# A nanobody against a bacterial RelE/ParE family toxin

The target is a type II toxin-antitoxin system RelE/ParE family toxin from bacteria.

Target sequence: MYEIKIKPSALKEFKKLSDDIKGQIRSKVEQLREEPRHSGVSKLTGRNDVYRMRAGIYGVLFQVDDDEHIVRILSVRKRNKAYK

Starting nanobody, numbered sequentially along the chain: QVQLVESGGRLVQTGGSLRLSCAASGDTLDAATVGWFRQAPGKEREFVAAINWVFGRTYYADSVAGRFTISRDNAKNTVALQMNSLKPEDTAIYYCAAAGEGSTYYRPDYWGQGTQVTVSS

This is the structural model for those sequences.
Amino acid sequence: MYEIKIKPSALKEFKKLSDDIKGQIRSKVEQLREEPRHSGVSKLTGRNDVYRMRAGIYGVLFQVDDDEHIVRILSVRKRNKAYK
Amino acid sequence: QVQLVESGGRLVQTGGSLRLSCAASGDTLDAATVGWFRQAPGKEREFVAAINWVFGRTYYADSVAGRFTISRDNAKNTVALQMNSLKPEDTAIYYCAAAGEGSTYYRPDYWGQGTQVTVSS
């Protein structure tokens, strides 16, 4: 199991969101505890163990630390509708 | 700076219940996992329970699972430990502790002063 952590700057982004959007993100983030690299996430080229997933119109960027068993949320921002 | 202040420790009988409270404050606390450790005389400090402040996930040591419940009160910025079915083995100083964004719940960065819980037979 992984512990979900959030970078302070990402927490500031998260706090600005509506309760509905926060709920959607929490639901998606919960999936990462069991399987941080499930089929719904995309790995970012050129960054070690950094991934992206969608939560509605928002993109969630996160890092997986297998040694500490931590998933660290790096950013929560609106995304263009392009697939990644 | 994170500040942690425990309360609620006292003498209780075997089979009794007790609720500990931790008032937490600080800028980094919002990203933290907050919980409880305990230390019995002559033993190493051990993990008891933790809750992730942002996401609400709870963690329990096997020795207390099913007997203890950790919860948070966002309005009061407090974390509580409800301890039921207490045993003499639960006698210890209980410490509130917090792990920031770079640390996991079993290696906290911040510690409170401790509150004594004594369970008599």

All structures and outcomes here are predictions, and none has been tested by experiment.

1. The mutant A31N/G102Y scores above the starting design. In CDR1, N31 keeps the alanine's light contact with target K5, I6 and L11 and also reaches P8. In CDR3, G102 only grazes target I70 and R72, whereas Y102 packs against R72, and binder E101 shifts its packing from P8 to that same arginine. An aromatic ring is a good partner for the flat guanidinium group, which may explain the gain, although neither mutation is tested alone. Both are kept, and this mutant becomes the template, the design on which further mutations are made.

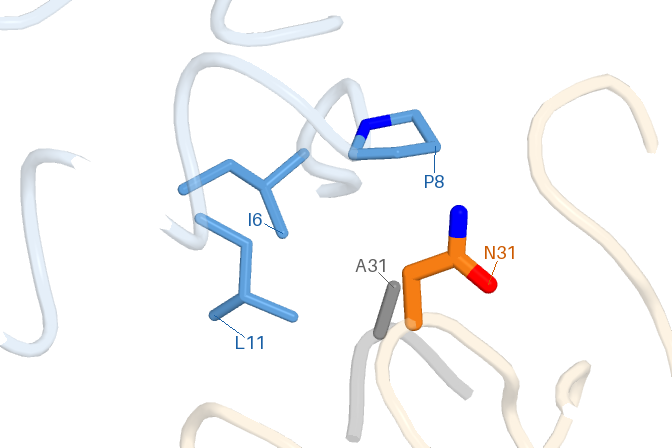
A31N beside target I6, P8 and L11, with the old side chain in gray, the new one in orange and target residues in blue. These views use one predicted model apiece and draw its polar contacts as dashes; the text follows the consensus of the predictions, so the two can differ.

2. The mutant T33H/S103L scores far below the template. T33 in CDR1 hydrogen-bonds to E3 and K5 on a target strand, and the backbone of S103 in CDR3 also bonds to K5. Larger side chains might disturb this close polar fit, but the calculation finds no reliable complex in which to check. The template is unchanged.

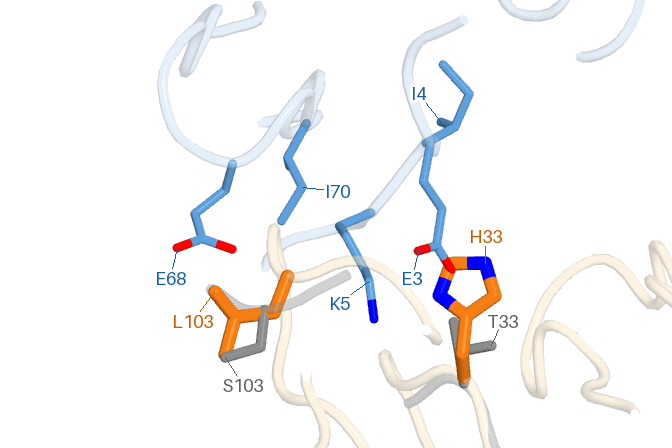
T33H and S103L overlaid on the template's pose, near target E3, K5 and E68.

3. The mutant Y102S/Y106F is strongly disfavored by the calculation. Serine removes the CDR3 ring that lies against target R72, and phenylalanine removes the hydroxyl from a residue that only brushes target E68 and H69. No dependable binding mode is predicted. Since the starting design docks with glycine at 102, losing the ring seems an incomplete explanation.

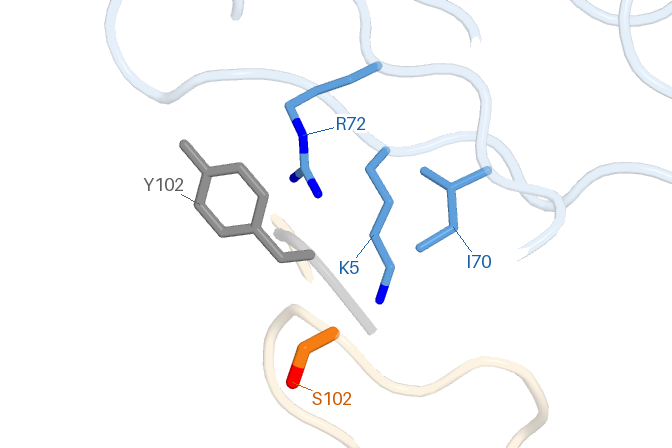
Y102S with target K5, I70 and R72.

4. The mutant N31D/N52R/F55L falls far below the template in score. In CDR2, N52 hydrogen-bonds to the backbone of target I4, while F55 packs against I4, I6 and R26. Arginine is much longer than the amide it replaces, leucine offers less surface than a ring, and D31 puts a charge near nonpolar target I6 and L11. Any of these could explain why the nanobody cannot be placed with confidence.

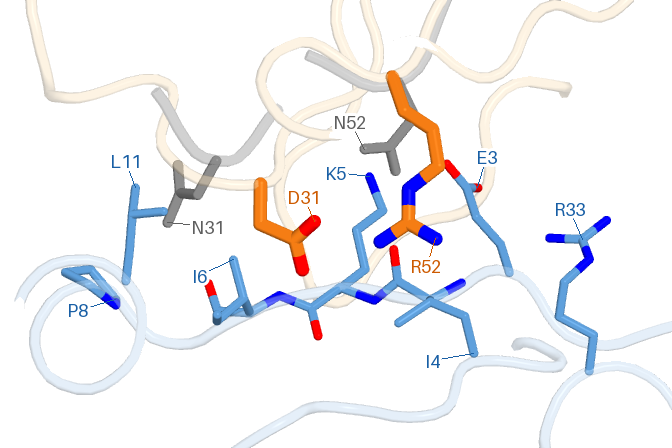
N52R and N31D superimposed on the template's pose, near target I4, I6, P8 and L11.

5. The mutant V54F/Y105L scores far lower than the template. V54 in CDR2 rests on target I6 and L11 and makes a backbone hydrogen bond to R26, and the backbone of Y105 in CDR3 bonds to target E3. Phenylalanine keeps position 54 hydrophobic but may be too large for the space. Leucine could in principle retain the bond at 105, though the predicted complex is too uncertain to tell.

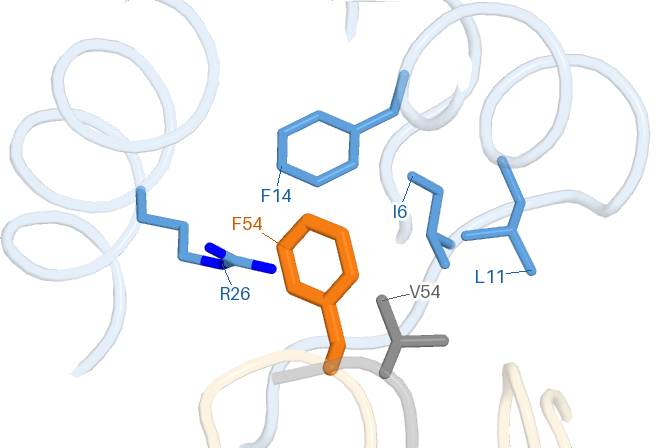
V54F among target I6, L11, F14 and R26.

6. The mutant N31I/Y102G/Y105P is heavily disfavored. I31 replaces an amide lying lightly against target I6, P8 and L11, and G102 gives up the packing on target R72. Proline at 105 has no amide hydrogen and restricts the backbone just where it bonds to target E3. That is a plausible source of trouble, but no credible pose emerges to separate the effects.

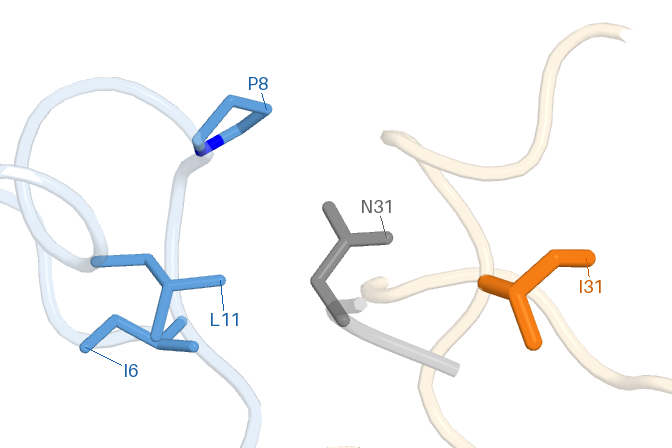
N31I laid onto the template's pose, beside target I6, P8 and L11.

7. The mutant V54W/S103V scores well below the template, with a large drop. Tryptophan puts a still larger ring where valine meets target I6 and L11, and V103 adds branching next to the backbone bond with target K5. The docking is again unresolved. The result is consistent with limited room at 54, although each aromatic there comes with a second mutation.

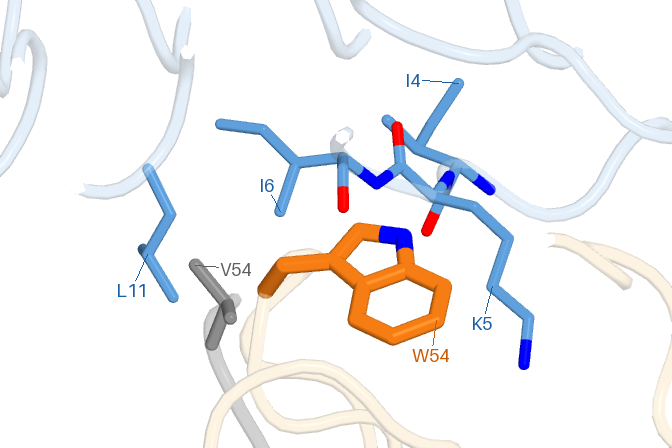
V54W overlaid on the template's pose, near target I4, I6 and L11.

8. The mutant V54W/R57E/R107I is strongly disfavored by the calculation. Besides repeating the tryptophan, it removes the salt bridges from R57 in CDR2 to target E30 and from R107 in CDR3 to target E68. Glutamate at 57 might pair with nearby target R33, but it would also face the like charge of E30. No trustworthy complex forms, so these costs remain conjectural.

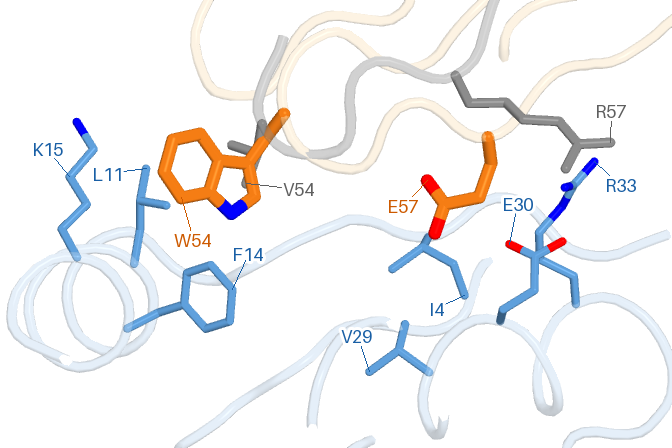
V54W and R57E with target L11, F14, E30 and R33.

9. The mutant T33W/F55Y/R107T scores far beneath the template. W33 replaces the small hydroxyl-bearing side chain that bonds to target E3 and K5, and T107 cannot form a salt bridge with target E68. Y55 adds a polar group to a ring packed against target I4 and I6, where it may lack a hydrogen-bonding partner. The calculation settles on no convincing arrangement.

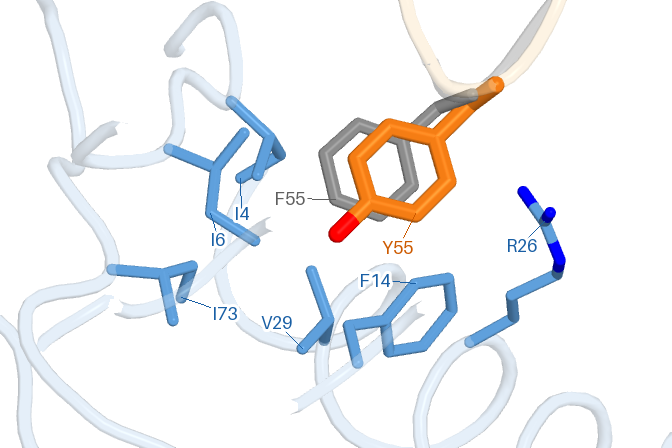
F55Y superimposed on the template's pose, among target I4, I6, F14, R26 and V29.

10. The mutant N52K/E101D is disfavored by a wide margin. Lysine, like arginine before it, is a long cation in place of the short amide that bonds to the backbone of target I4. Aspartate keeps the charge of E101 but has less reach toward target R72, its salt-bridge partner. With no reliable pose, the loss cannot be assigned, though both substitutions at 52 suggest a need for a compact polar group.

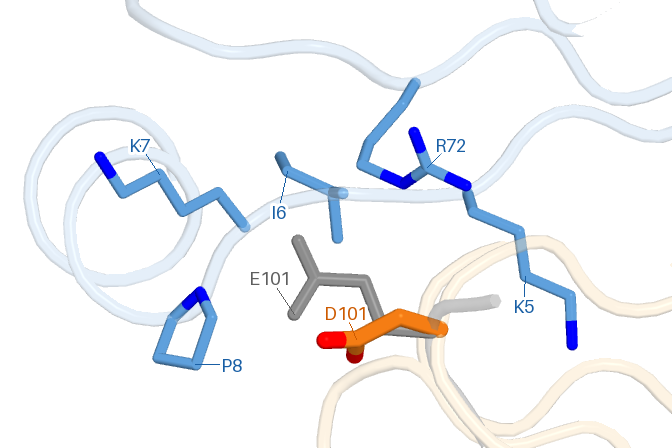
E101D laid onto the template's pose, near target K5, P8 and R72.

11. The mutant D30Y/F55D/A99Y scores far below the template. Y30 abandons the CDR1 salt bridge with target K15, and Y99 adds bulk where the CDR3 backbone bonds to target K5. D55 exchanges the ring on target I4, I6 and R26 for a carboxylate, which would be costly to bury against isoleucines even with an arginine nearby. The nanobody's position on the target is left undetermined.

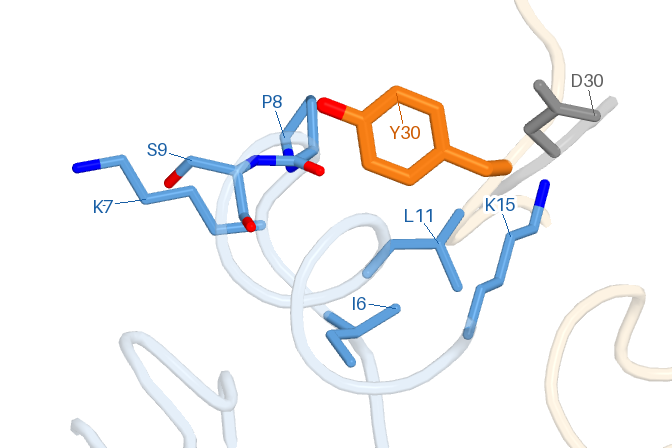
D30Y overlaid on the template's pose, near target P8, L11 and K15.

12. The mutant Y59E/S103D/R107K is sharply disfavored. E59 replaces the CDR2 tyrosine that hydrogen-bonds to target R33, D103 adds a charge beside the backbone bond to target K5, and K107 keeps a positive charge for target E68. The new carboxylates might be repelled by target E3 and E68, but the model offers no dependable complex to support this.

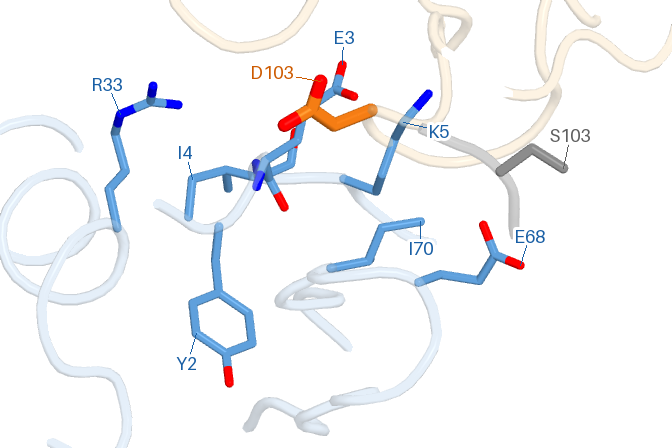
S103D superimposed on the template's pose, near target E3, K5 and E68.

13. The mutant R57K/A99P scores far lower than the template. K57 preserves the salt bridge to target E30 and the packing on R33. P99, however, loses the backbone bond to target K5 and merely grazes E3. Binder T33 also loses its bond to K5 and its packing on E3, and E101 stops packing on target R72. A new backbone bond from E101 to K5 and packing of N31 on target I6 evidently do not compensate. Proline is the likelier cause, since the lost contacts cluster along the strands that CDR3 meets.

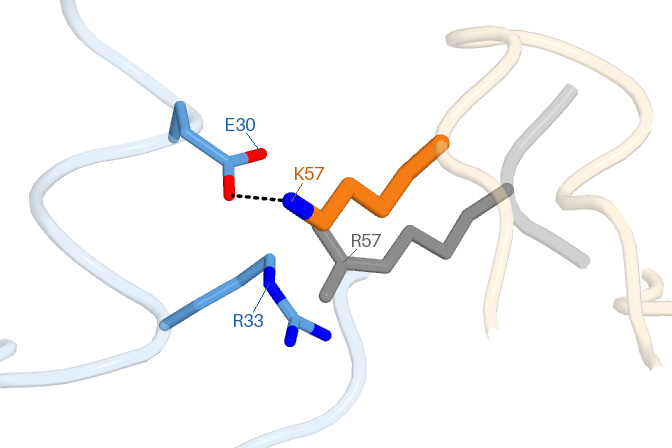
R57K with target E30 and R33.

14. The mutant Y102W/Y105E is strongly disfavored by the calculation. W102 enlarges the ring on target R72, while E105 places an acid on the residue whose backbone bonds to target E3, itself an acid. Crowding and charge repulsion are both possible, and the predicted docking is too uncertain to distinguish them.

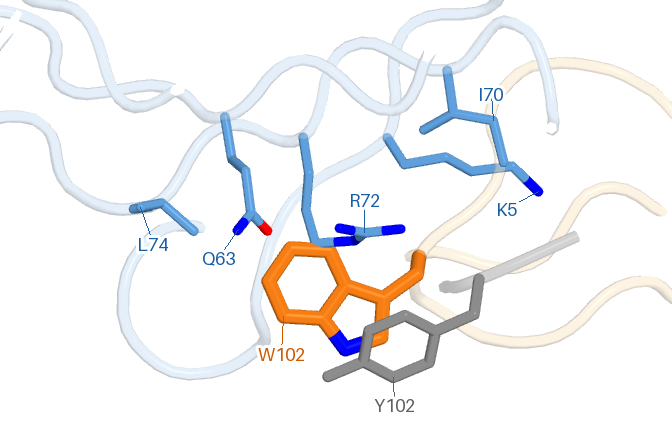
Y102W laid onto the template's pose, near target K5, I70 and R72.

15. The mutant R57F/G100T/E101N scores far above the template. R57 pairs with target E30 but sits close to the like charge of target R33. F57 sheds both interactions and packs across target I4, R26, V29, E30 and R33, while neighboring F55 gains packing on target F14 and a backbone bond to R26. In CDR3, T100 keeps the backbone bond to target K5, and N101 trades the R72 salt bridge for packing on target P8. Binder N31 now packs on target L11, and T33 loses its hydrogen bonds to E3 and K5. The broader nonpolar contact probably outweighs the lost polar ones, though no mutation is isolated. All three pass into the new template.

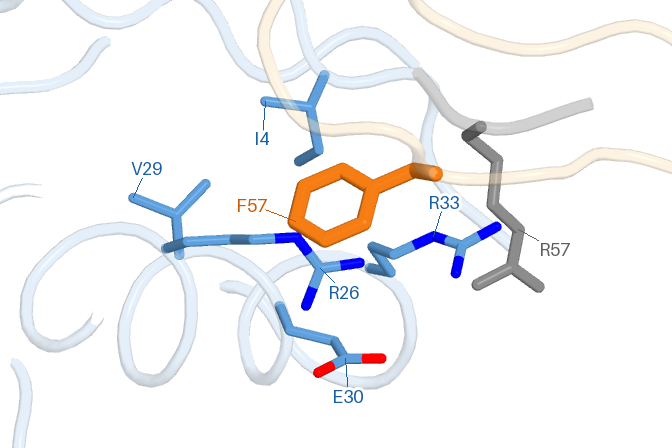
R57F against target I4, R26, V29, E30 and R33.

16. The mutant Y59F/R107P scores far below the new template. Y59 now packs on target E3 and hydrogen-bonds to the backbone of I4. F59 packs on E3 and R33 but has no hydroxyl for that bond, and P107 gives up the E68 salt bridge without finding a stable contact. Binder F55 also leaves target I6, N101 leaves P8, and the backbone bond to K5 passes from T100 to N101. New contacts from N31 to I6 and from T33 to E3 apparently cannot offset these losses.

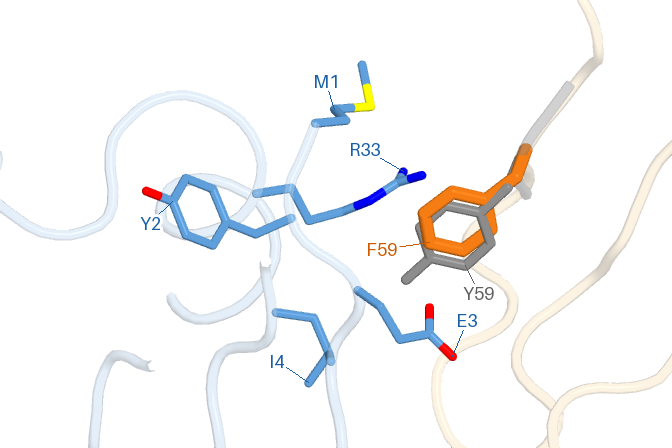
Y59F near target Y2, E3, I4 and R33.

17. The mutant F57I/Y59F/Y105T is disfavored by a large margin. I57 still packs on target E30 and R33 but no longer covers I4, R26 or V29, and F59 again lacks the bond to I4. T105 replaces the ring's packing on target E3 with side-chain and backbone hydrogen bonds, while N101 loses target P8. The result suggests that position 57 benefits from the breadth of a ring as well as its hydrophobicity.

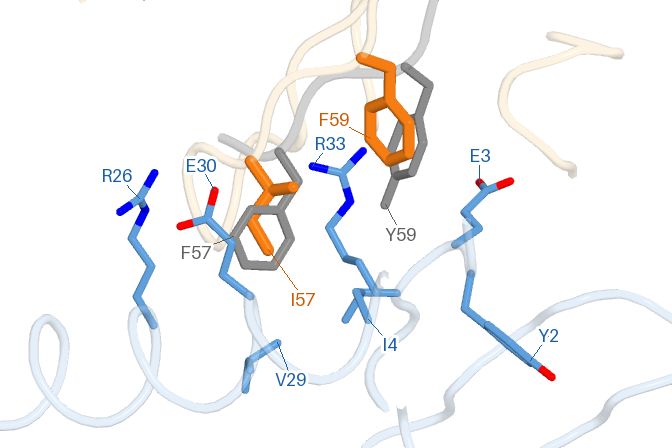
F57I and Y59F with target E3, I4, V29, E30 and R33.

18. The mutant T33R/T104Y scores below the template. The arginine at binder position 33 packs on target E3 and forms a salt bridge with it, where threonine makes only slight contact. Y104 grazes target K5 instead of E3, E68 and I70. Meanwhile T100 and S103 lose their backbone bonds to K5, N101 leaves P8, and Y102 takes up a backbone bond to K5 and packing on K5 and I6. This rearrangement of CDR3 seems to cost more than the salt bridge returns, and the template stands.

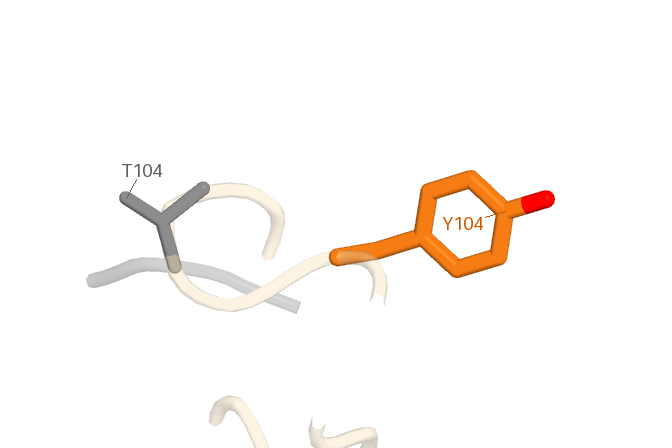
T104Y, with the template laid onto the mutant's pose and no target residue near enough to draw.

The best design is mutant 15, which carries A31N, R57F, G100T, E101N and G102Y. It scores far above the starting nanobody, and its interface is predicted with confidence.

Final sequence: QVQLVESGGRLVQTGGSLRLSCAASGDTLDNATVGWFRQAPGKEREFVAAINWVFGFTYYADSVAGRFTISRDNAKNTVALQMNSLKPEDTAIYYCAAATNYSTYYRPDYWGQGTQVTVSS

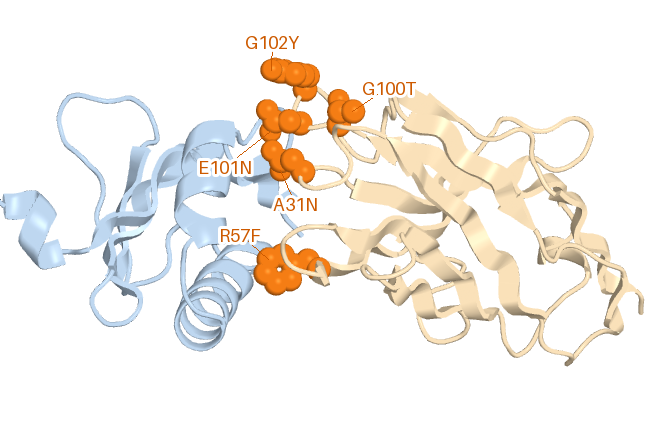
The final complex, with the target in pale blue, the nanobody in pale orange and the mutated side chains as orange spheres.

The predictions favor a binder that covers the nonpolar surface between the target's first strand and its helices. CDR2 does most of this, with a compact V54 on target L11 and F14, F55 on I4, I6, F14 and R26, and F57 on I4, V29 and the side chains of R26, E30 and R33. At 57, the best design uses a broad neutral ring even though charged partners are within reach.

They also favor hydrogen bonds along that strand. The amides of binder N31 and N52 and the hydroxyl of Y59 bond to the target backbone at I6 and I4, while the backbones of T100 and S103 bond to target K5. Binder N101 and Y105 pack on target P8 and E3, and salt bridges join binder D30 to target K15 and binder R107 to target E68.

Mutants are disfavored when they put aromatics at 54, long cations at 52 or prolines in CDR3, replace F55 or R107, or remove the hydroxyl of Y59. Because every mutant combines several changes, these cautions are inferences about the individual positions.